Engineer: The target is a family I36 peptidase inhibitor from Actinoplanes siamensis.

Target sequence: MERQMRFIKKLAAGLAGTGIVAGAVVTSANPALASNETRAGCPSGYVCLYNTTSYDSGILAKWSSSGAHNLSNVYNDHVIYNNQTDNWIFKVCTGYNGAGCGAAYPQDTAWVLNFTPINSVYVGPS

Starting nanobody, numbered sequentially: QVQLVESGGGLVQVGGSLRLSCVVSGSIPSLYNIGWYRQAPGKRREMVADILILDLIFYAGSVKGRFTISRDNAKKTSYLQMNNVKPEDTGVYYCRLVSDNEYWGQGTQVTVSS

Here is the predicted structure of the unmutated complex.
Amino acid sequence: MERQMRFIKKLAAGLAGTGIVAGAVVTSANPALASNETRAGCPSGYVCLYNTTSYDSGILAKWSSSGAHNLSNVYNDHVIYNNQTDNWIFKVCTGYNGAGCGAAYPQDTAWVLNFTPINSVYVGPS
Amino acid sequence: QVQLVESGGGLVQVGGSLRLSCVVSGSIPSLYNIGWYRQAPGKRREMVADILILDLIFYAGSVKGRFTISRDNAKKTSYLQMNNVKPEDTGVYYCRLVSDNEYWGQGTQVTVSS
């Protein structure tokens, strides 16, 4: 996967990612007024992995607890949506148990990623 | 280098309308998330409206039915149409784009007067 995850160009700290998006994204925006809304079937506070590249395909997996979550037999492109709160991120990891993670994907974003090489998803604070 | 420039802010009367624009300059991937955030004095910045990849659109509950987000990919511009504005809509409005990086504009002030 070549997409860079969230990079915030901090004025004081230059952070540059290559290949897989790397770097902490620091925003002054907090989710303090985010509604507790389910969006595209994804409950508030969750990262949701959809069955295909369509939000209407239903949710294959969803996570709200901090840590790495192993995948089984997830191949090809899927849409993944970060509907978390408190500026939590997710990462996709080529190993199980959060080994070999790429860059952080920020809150309130969605992505089409190839999950064939991915064996776990990390969820948590940056 | 990517830059986001907001425009269209200003003074608007309660019940009135205002249209904000966010022009993206520079090279970005074809799939991106773009949205509008706002910050009132003494408050935290909050999401107003987002267009996620594959054109999924969300609004904050406080603006739903009154504001409309859109984008023109040919002009690399996002719009926030603000209708029936209220005093609580006063604040600095920021454009946010997330693709290979997270980018923010410098903001445009919206002031709602009675």

All structures and binding effects here are computed predictions rather than measurements.

The first candidate is V98->T in CDR3, where valine rests against target P106, T109 and W111. What happens?

Analyst: The modelled interaction gets weaker. The binder shifts, and threonine keeps T109 and W111 but loses P106. Its hydroxyl probably suits this largely nonpolar patch less than valine's methyl.

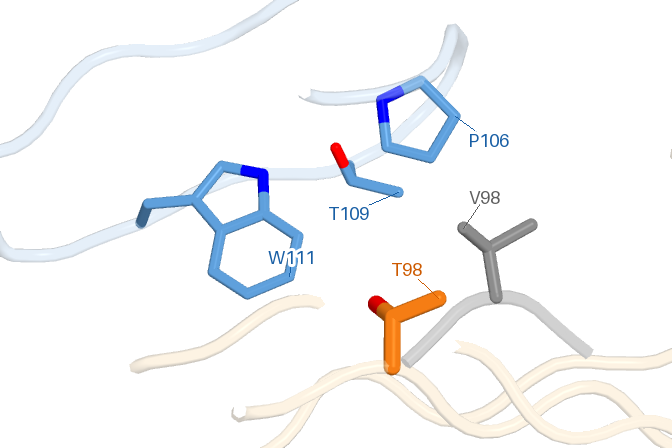
V98->T beside target P106, T109 and W111, with the old side chain gray, the new one orange and target residues blue. In every panel, a dashed line is a polar contact in that particular model; the text goes by what most predictions agree on, which may be fewer bonds.

Engineer: What about L52->Y/L56->Y in CDR2? L52 touches target Y81 and A110, and L56 touches target Y55.

Analyst: This pair strengthens the modelled interaction and becomes the current lead. In an adjusted pose, Y52 adds target D108 and T109, while Y56 adds A40. The larger rings plausibly cover more surface, though their contributions aren't separated here.

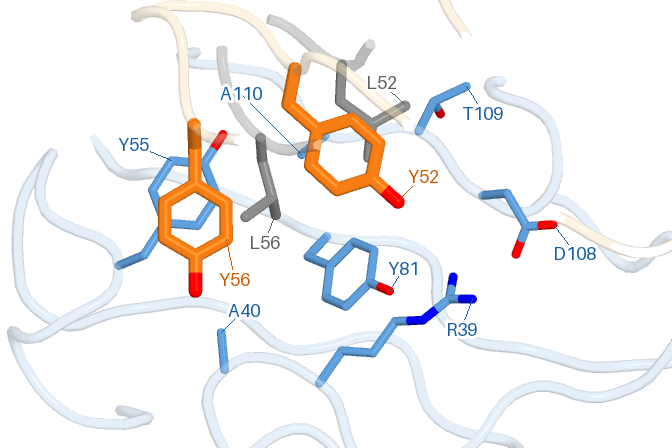
L52->Y/L56->Y with target A40, Y55, Y81 and D108 through A110.

Engineer: And Y56->G, removing the ring that lies against target A40 and Y55?

Analyst: The modelled interaction gets much weaker, with no reliable pose. Glycine offers no side chain and loosens the backbone, and either could undermine CDR2's fit.

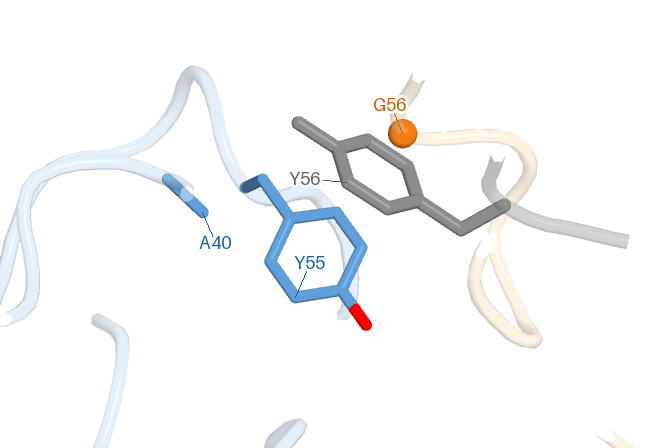
Y56->G near target A40 and Y55.

Engineer: Take Y56->K/S99->L/Y103->F. Besides Y56's contacts, CDR3's S99 grazes target W111, while Y103 has no consistent partner.

Analyst: No dependable placement emerges, and the modelled interaction is far weaker. Losing the ring at 56 is a suspect, given the glycine result, but the other mutations may contribute.

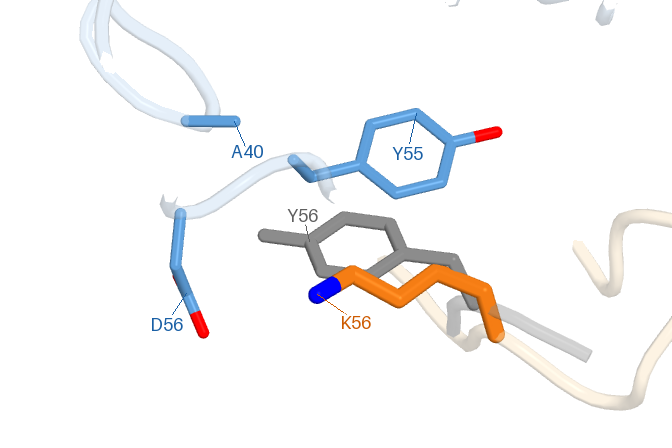
Y56->K near target A40 and Y55, overlaid on the earlier pose.

Engineer: How does L31->Q fare in CDR1? That leucine makes no lasting target contact.

Analyst: The modelled interaction is essentially unchanged, so the current lead stays. Glutamine meets target W111 and V112, hydrogen-bonding to V112's backbone. Binder M47 and W104 lose contacts, which may offset the gains.

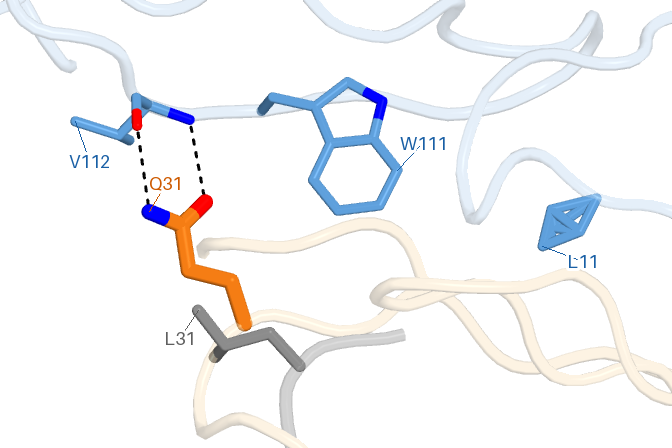
L31->Q with target L11, W111 and V112.

Engineer: Next is Y52->T/F58->Q/R96->Y. Y52 spans target Y81 and D108 through A110, F58 touches target R39, and R96 hydrogen-bonds to the backbone of target Q107 and D108.

Analyst: The modelled interaction weakens sharply, and the binder's position is uncertain. Two rings and a hydrogen-bonding arginine go together, so no single loss can be blamed.

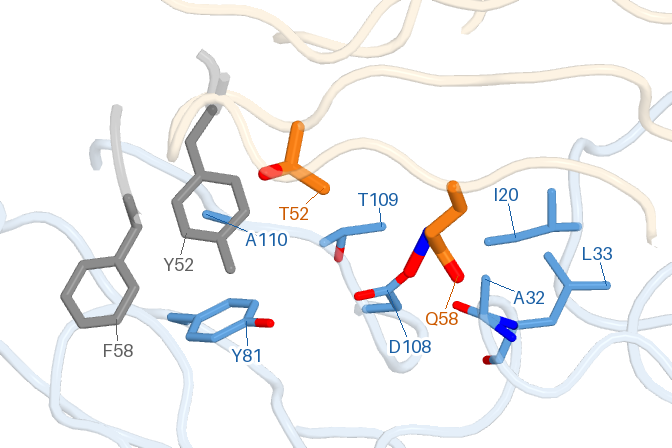
Y52->T/F58->Q with target residues including Y81 and D108 through A110.

Engineer: Suppose those CDR2 positions stay aromatic while 56, beside target A40 and Y55, turns acidic: Y52->F/Y56->D/F58->Y.

Analyst: That gives a much weaker modelled interaction. F52 and Y58 both reach target Y55, but D56 loses A40, and binder I53 loses its backbone hydrogen bond to Y55. A short, charged side chain may be a poor substitute for the ring, though it isn't tested alone.

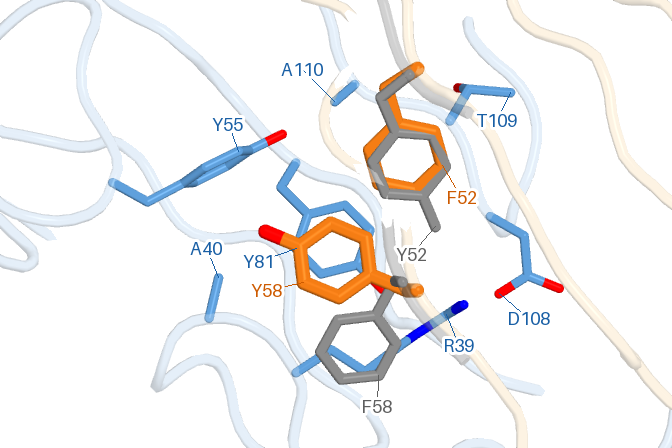
Y52->F/F58->Y among target R39, A40, Y55, Y81 and D108 through A110.

Engineer: What does Y52->L do alone, taking the tyrosine away from target Y81 and D108 through A110?

Analyst: It weakens the modelled interaction. The pose moves, and leucine gains target Y55 but loses D108, while binder N33, Y37 and R44 each lose a contact. Tyrosine therefore contributes here, perhaps by filling the site better.

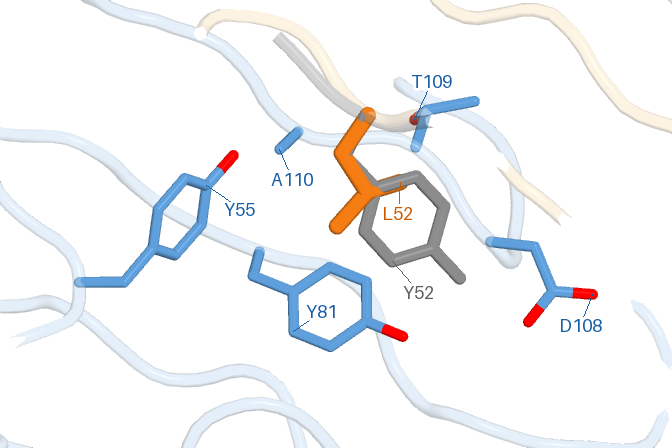
Y52->L with target Y55, Y81 and D108 through A110, the old binder overlaid on the new pose.

Engineer: In CDR3, consider V98->N/N101->Y. V98 sits on target P106, T109 and W111, and N101 has no regular contact.

Analyst: The modelled interaction is far weaker, without a trustworthy pose. A polar residue at 98 may again be unwelcome, but the added tyrosine could also interfere.

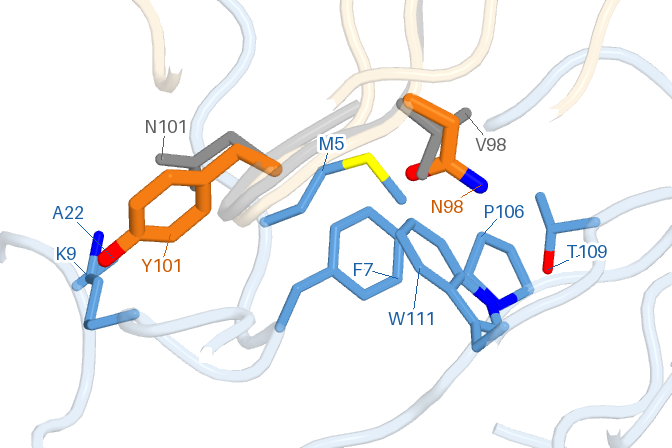
V98->N/N101->Y near target P106, T109 and W111, overlaid on the earlier pose.

Engineer: And N33->Y/F58->E/V98->I? CDR1's N33 touches target T109 and W111 and hydrogen-bonds to A110's backbone. F58 meets target R39, and V98 occupies the patch around target P106.

Analyst: Here the modelled interaction weakens greatly, leaving the pose unresolved. Tyrosine might crowd the strand that asparagine bonds to. Glutamate could in principle pair with R39, but nothing here shows that.

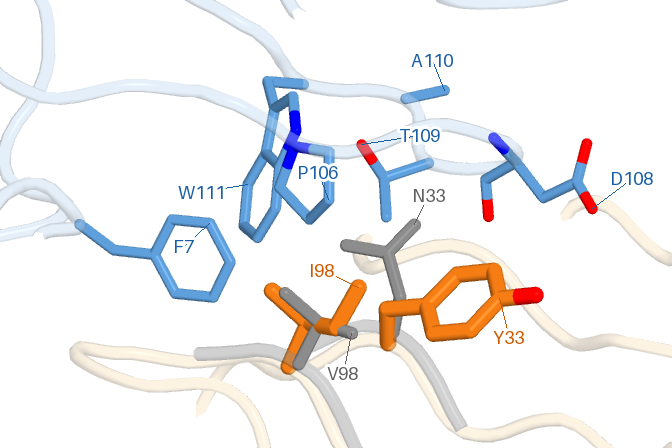
N33->Y/V98->I near target P106 and D108 through W111, overlaid on the earlier pose.

Engineer: How about N33->T/E102->L? N33 holds that backbone bond, while CDR3's E102 only brushes target N30 and P106.

Analyst: A much weaker modelled interaction results, with no settled pose. Threonine may be too short to replace asparagine's bond, although E102->L clouds that inference.

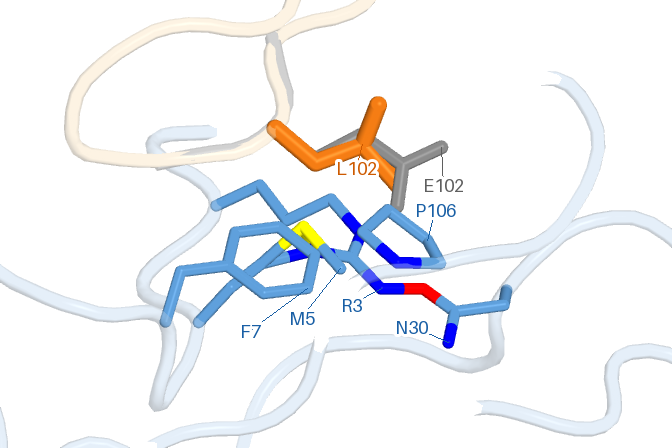
E102->L near target N30 and P106, overlaid on the earlier pose.

Engineer: Then R96->W/D100->I/E102->L, all in CDR3. R96 bonds to the backbone of target Q107 and D108, D100 has no stable partner, and E102 is peripheral.

Analyst: The modelled interaction gets far weaker, and no convincing arrangement appears. Tryptophan probably cannot reproduce arginine's hydrogen bonds, and replacing three charged residues with hydrophobic ones may also reshape the loop.

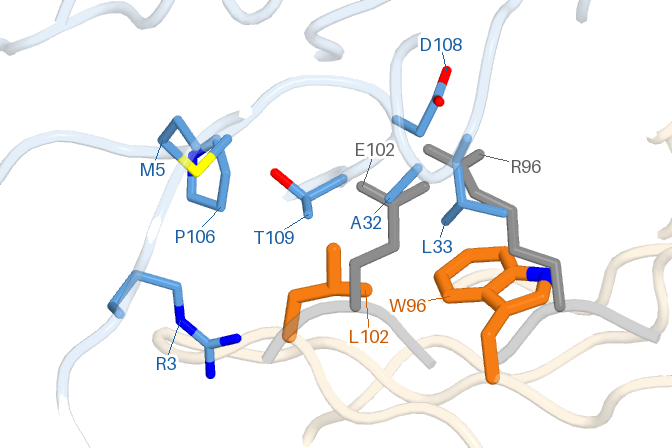
R96->W/E102->L with target residues including P106, D108 and T109.

Engineer: What about I53->V in CDR2? Isoleucine contacts target A110, W111 and V112, and its backbone bonds to target Y55.

Analyst: The modelled interaction gets stronger, making this the current lead. Valine keeps the backbone bond and W111, but loses the other two contacts, and binder Y56 loses target A40. The contacts don't explain the improvement.

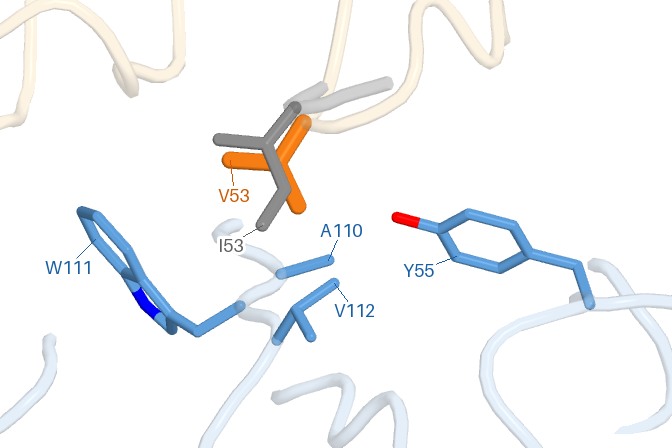
I53->V beside target Y55, A110, W111 and V112.

Engineer: Now L31->Q/Y52->W/Y59->D. L31 skims target W111, Y52 covers target Y81 and D108 through A110, and CDR2's Y59 grazes target R39.

Analyst: A stronger modelled interaction makes this the current lead. The binder repositions, with W52 spanning target R39, A40, Y55, Y81 and A110. Q31 bonds to target V112's backbone, framework Y37 bonds to target D108, and D59 makes no persistent contact. Tryptophan's broad ring is a plausible contributor, especially as L31->Q was neutral earlier, but the credit belongs to the combination.

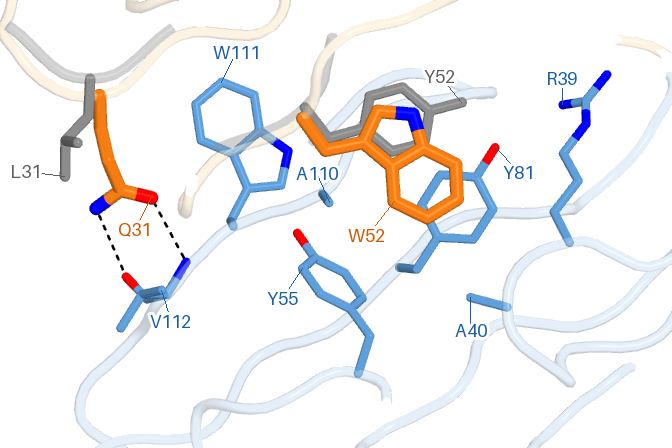
L31->Q/Y52->W with target R39, A40, Y55, Y81 and A110 through V112.

Engineer: What follows from F58->L/S99->Y? F58 now lies against target E37 and R39, and S99 hardly reaches target W111.

Analyst: The modelled interaction weakens. L58 keeps only R39, Y99 still just grazes W111, and the shifted pose separates binder W52 from R39. Phenylalanine may support this target loop better, though 58 isn't changed alone.

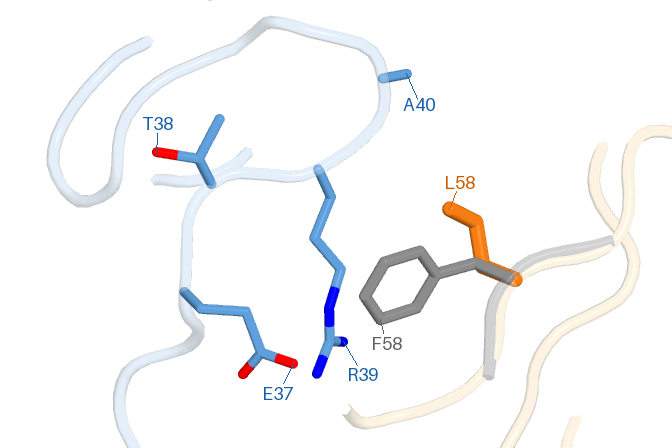
F58->L beside target E37 through A40.

Engineer: And Y56->R/V98->I/N101->S? Y56 touches target A40 and Y55, V98 touches target P106, T109 and W111, and N101 brushes target L11.

Analyst: The modelled interaction becomes much weaker. I98 retains valine's partners, but R56 loses A40 and S101 has no steady contact. The pose shifts, breaking binder Y37's bond to target D108. Losing the ring at 56 may again matter, though isoleucine's extra bulk could too.

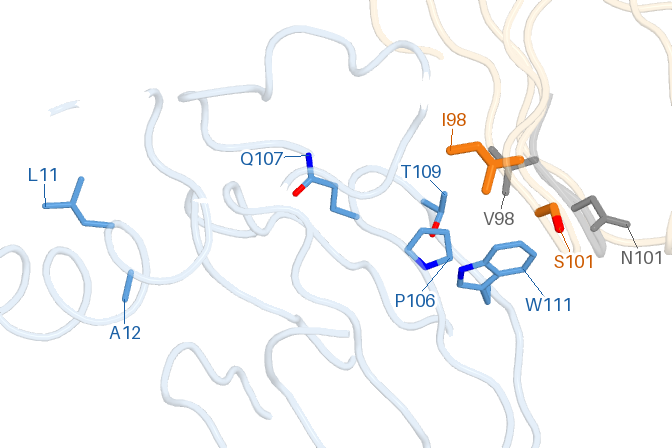
V98->I/N101->S with target L11, P106, T109 and W111.

Engineer: Which design comes out best overall?

Analyst: The one carrying L31->Q/L52->W/I53->V/L56->Y/Y59->D relative to the start. Its modelled interaction is far stronger, and its interface is confidently predicted.

Final sequence: QVQLVESGGGLVQVGGSLRLSCVVSGSIPSQYNIGWYRQAPGKRREMVADIWVLDYIFDAGSVKGRFTISRDNAKKTSYLQMNNVKPEDTGVYYCRLVSDNEYWGQGTQVTVSS

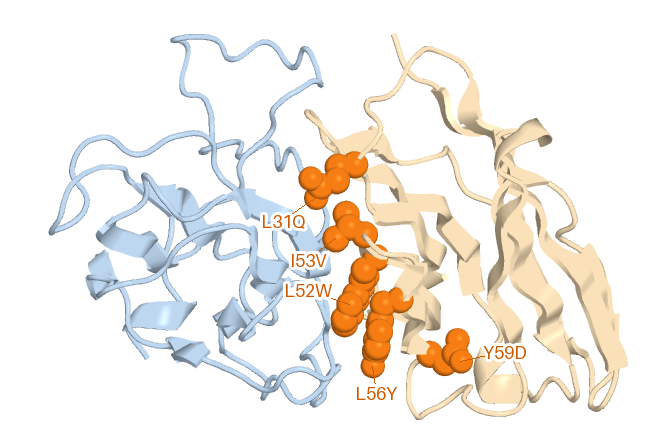
The final complex, with the target pale blue, the binder pale orange and side chains differing from the start as orange spheres.

Engineer: So what does this target want from a binder?

Analyst: The predictions favor an aromatic CDR2: tryptophan at 52 reaching target Y55 and Y81, tyrosine at 56 against A40 and Y55, and probably phenylalanine at 58 beside E37 and R39. Compact, nonpolar valines suit 53 and 98, both touching target W111.

Binder Q31, N33 and R96 hydrogen-bond to the target backbone at V112, A110 and Q107, although Q31 shows no benefit alone and the other two change only in combinations. Framework Y37, R44, R45 and W104 contact the target's P31 to A34 loop and remain untested.

The predictions argue against leucine at 52, glycine at 56 and threonine at 98. With less certainty, they also disfavor charged residues at 56 and replacing N33 or R96.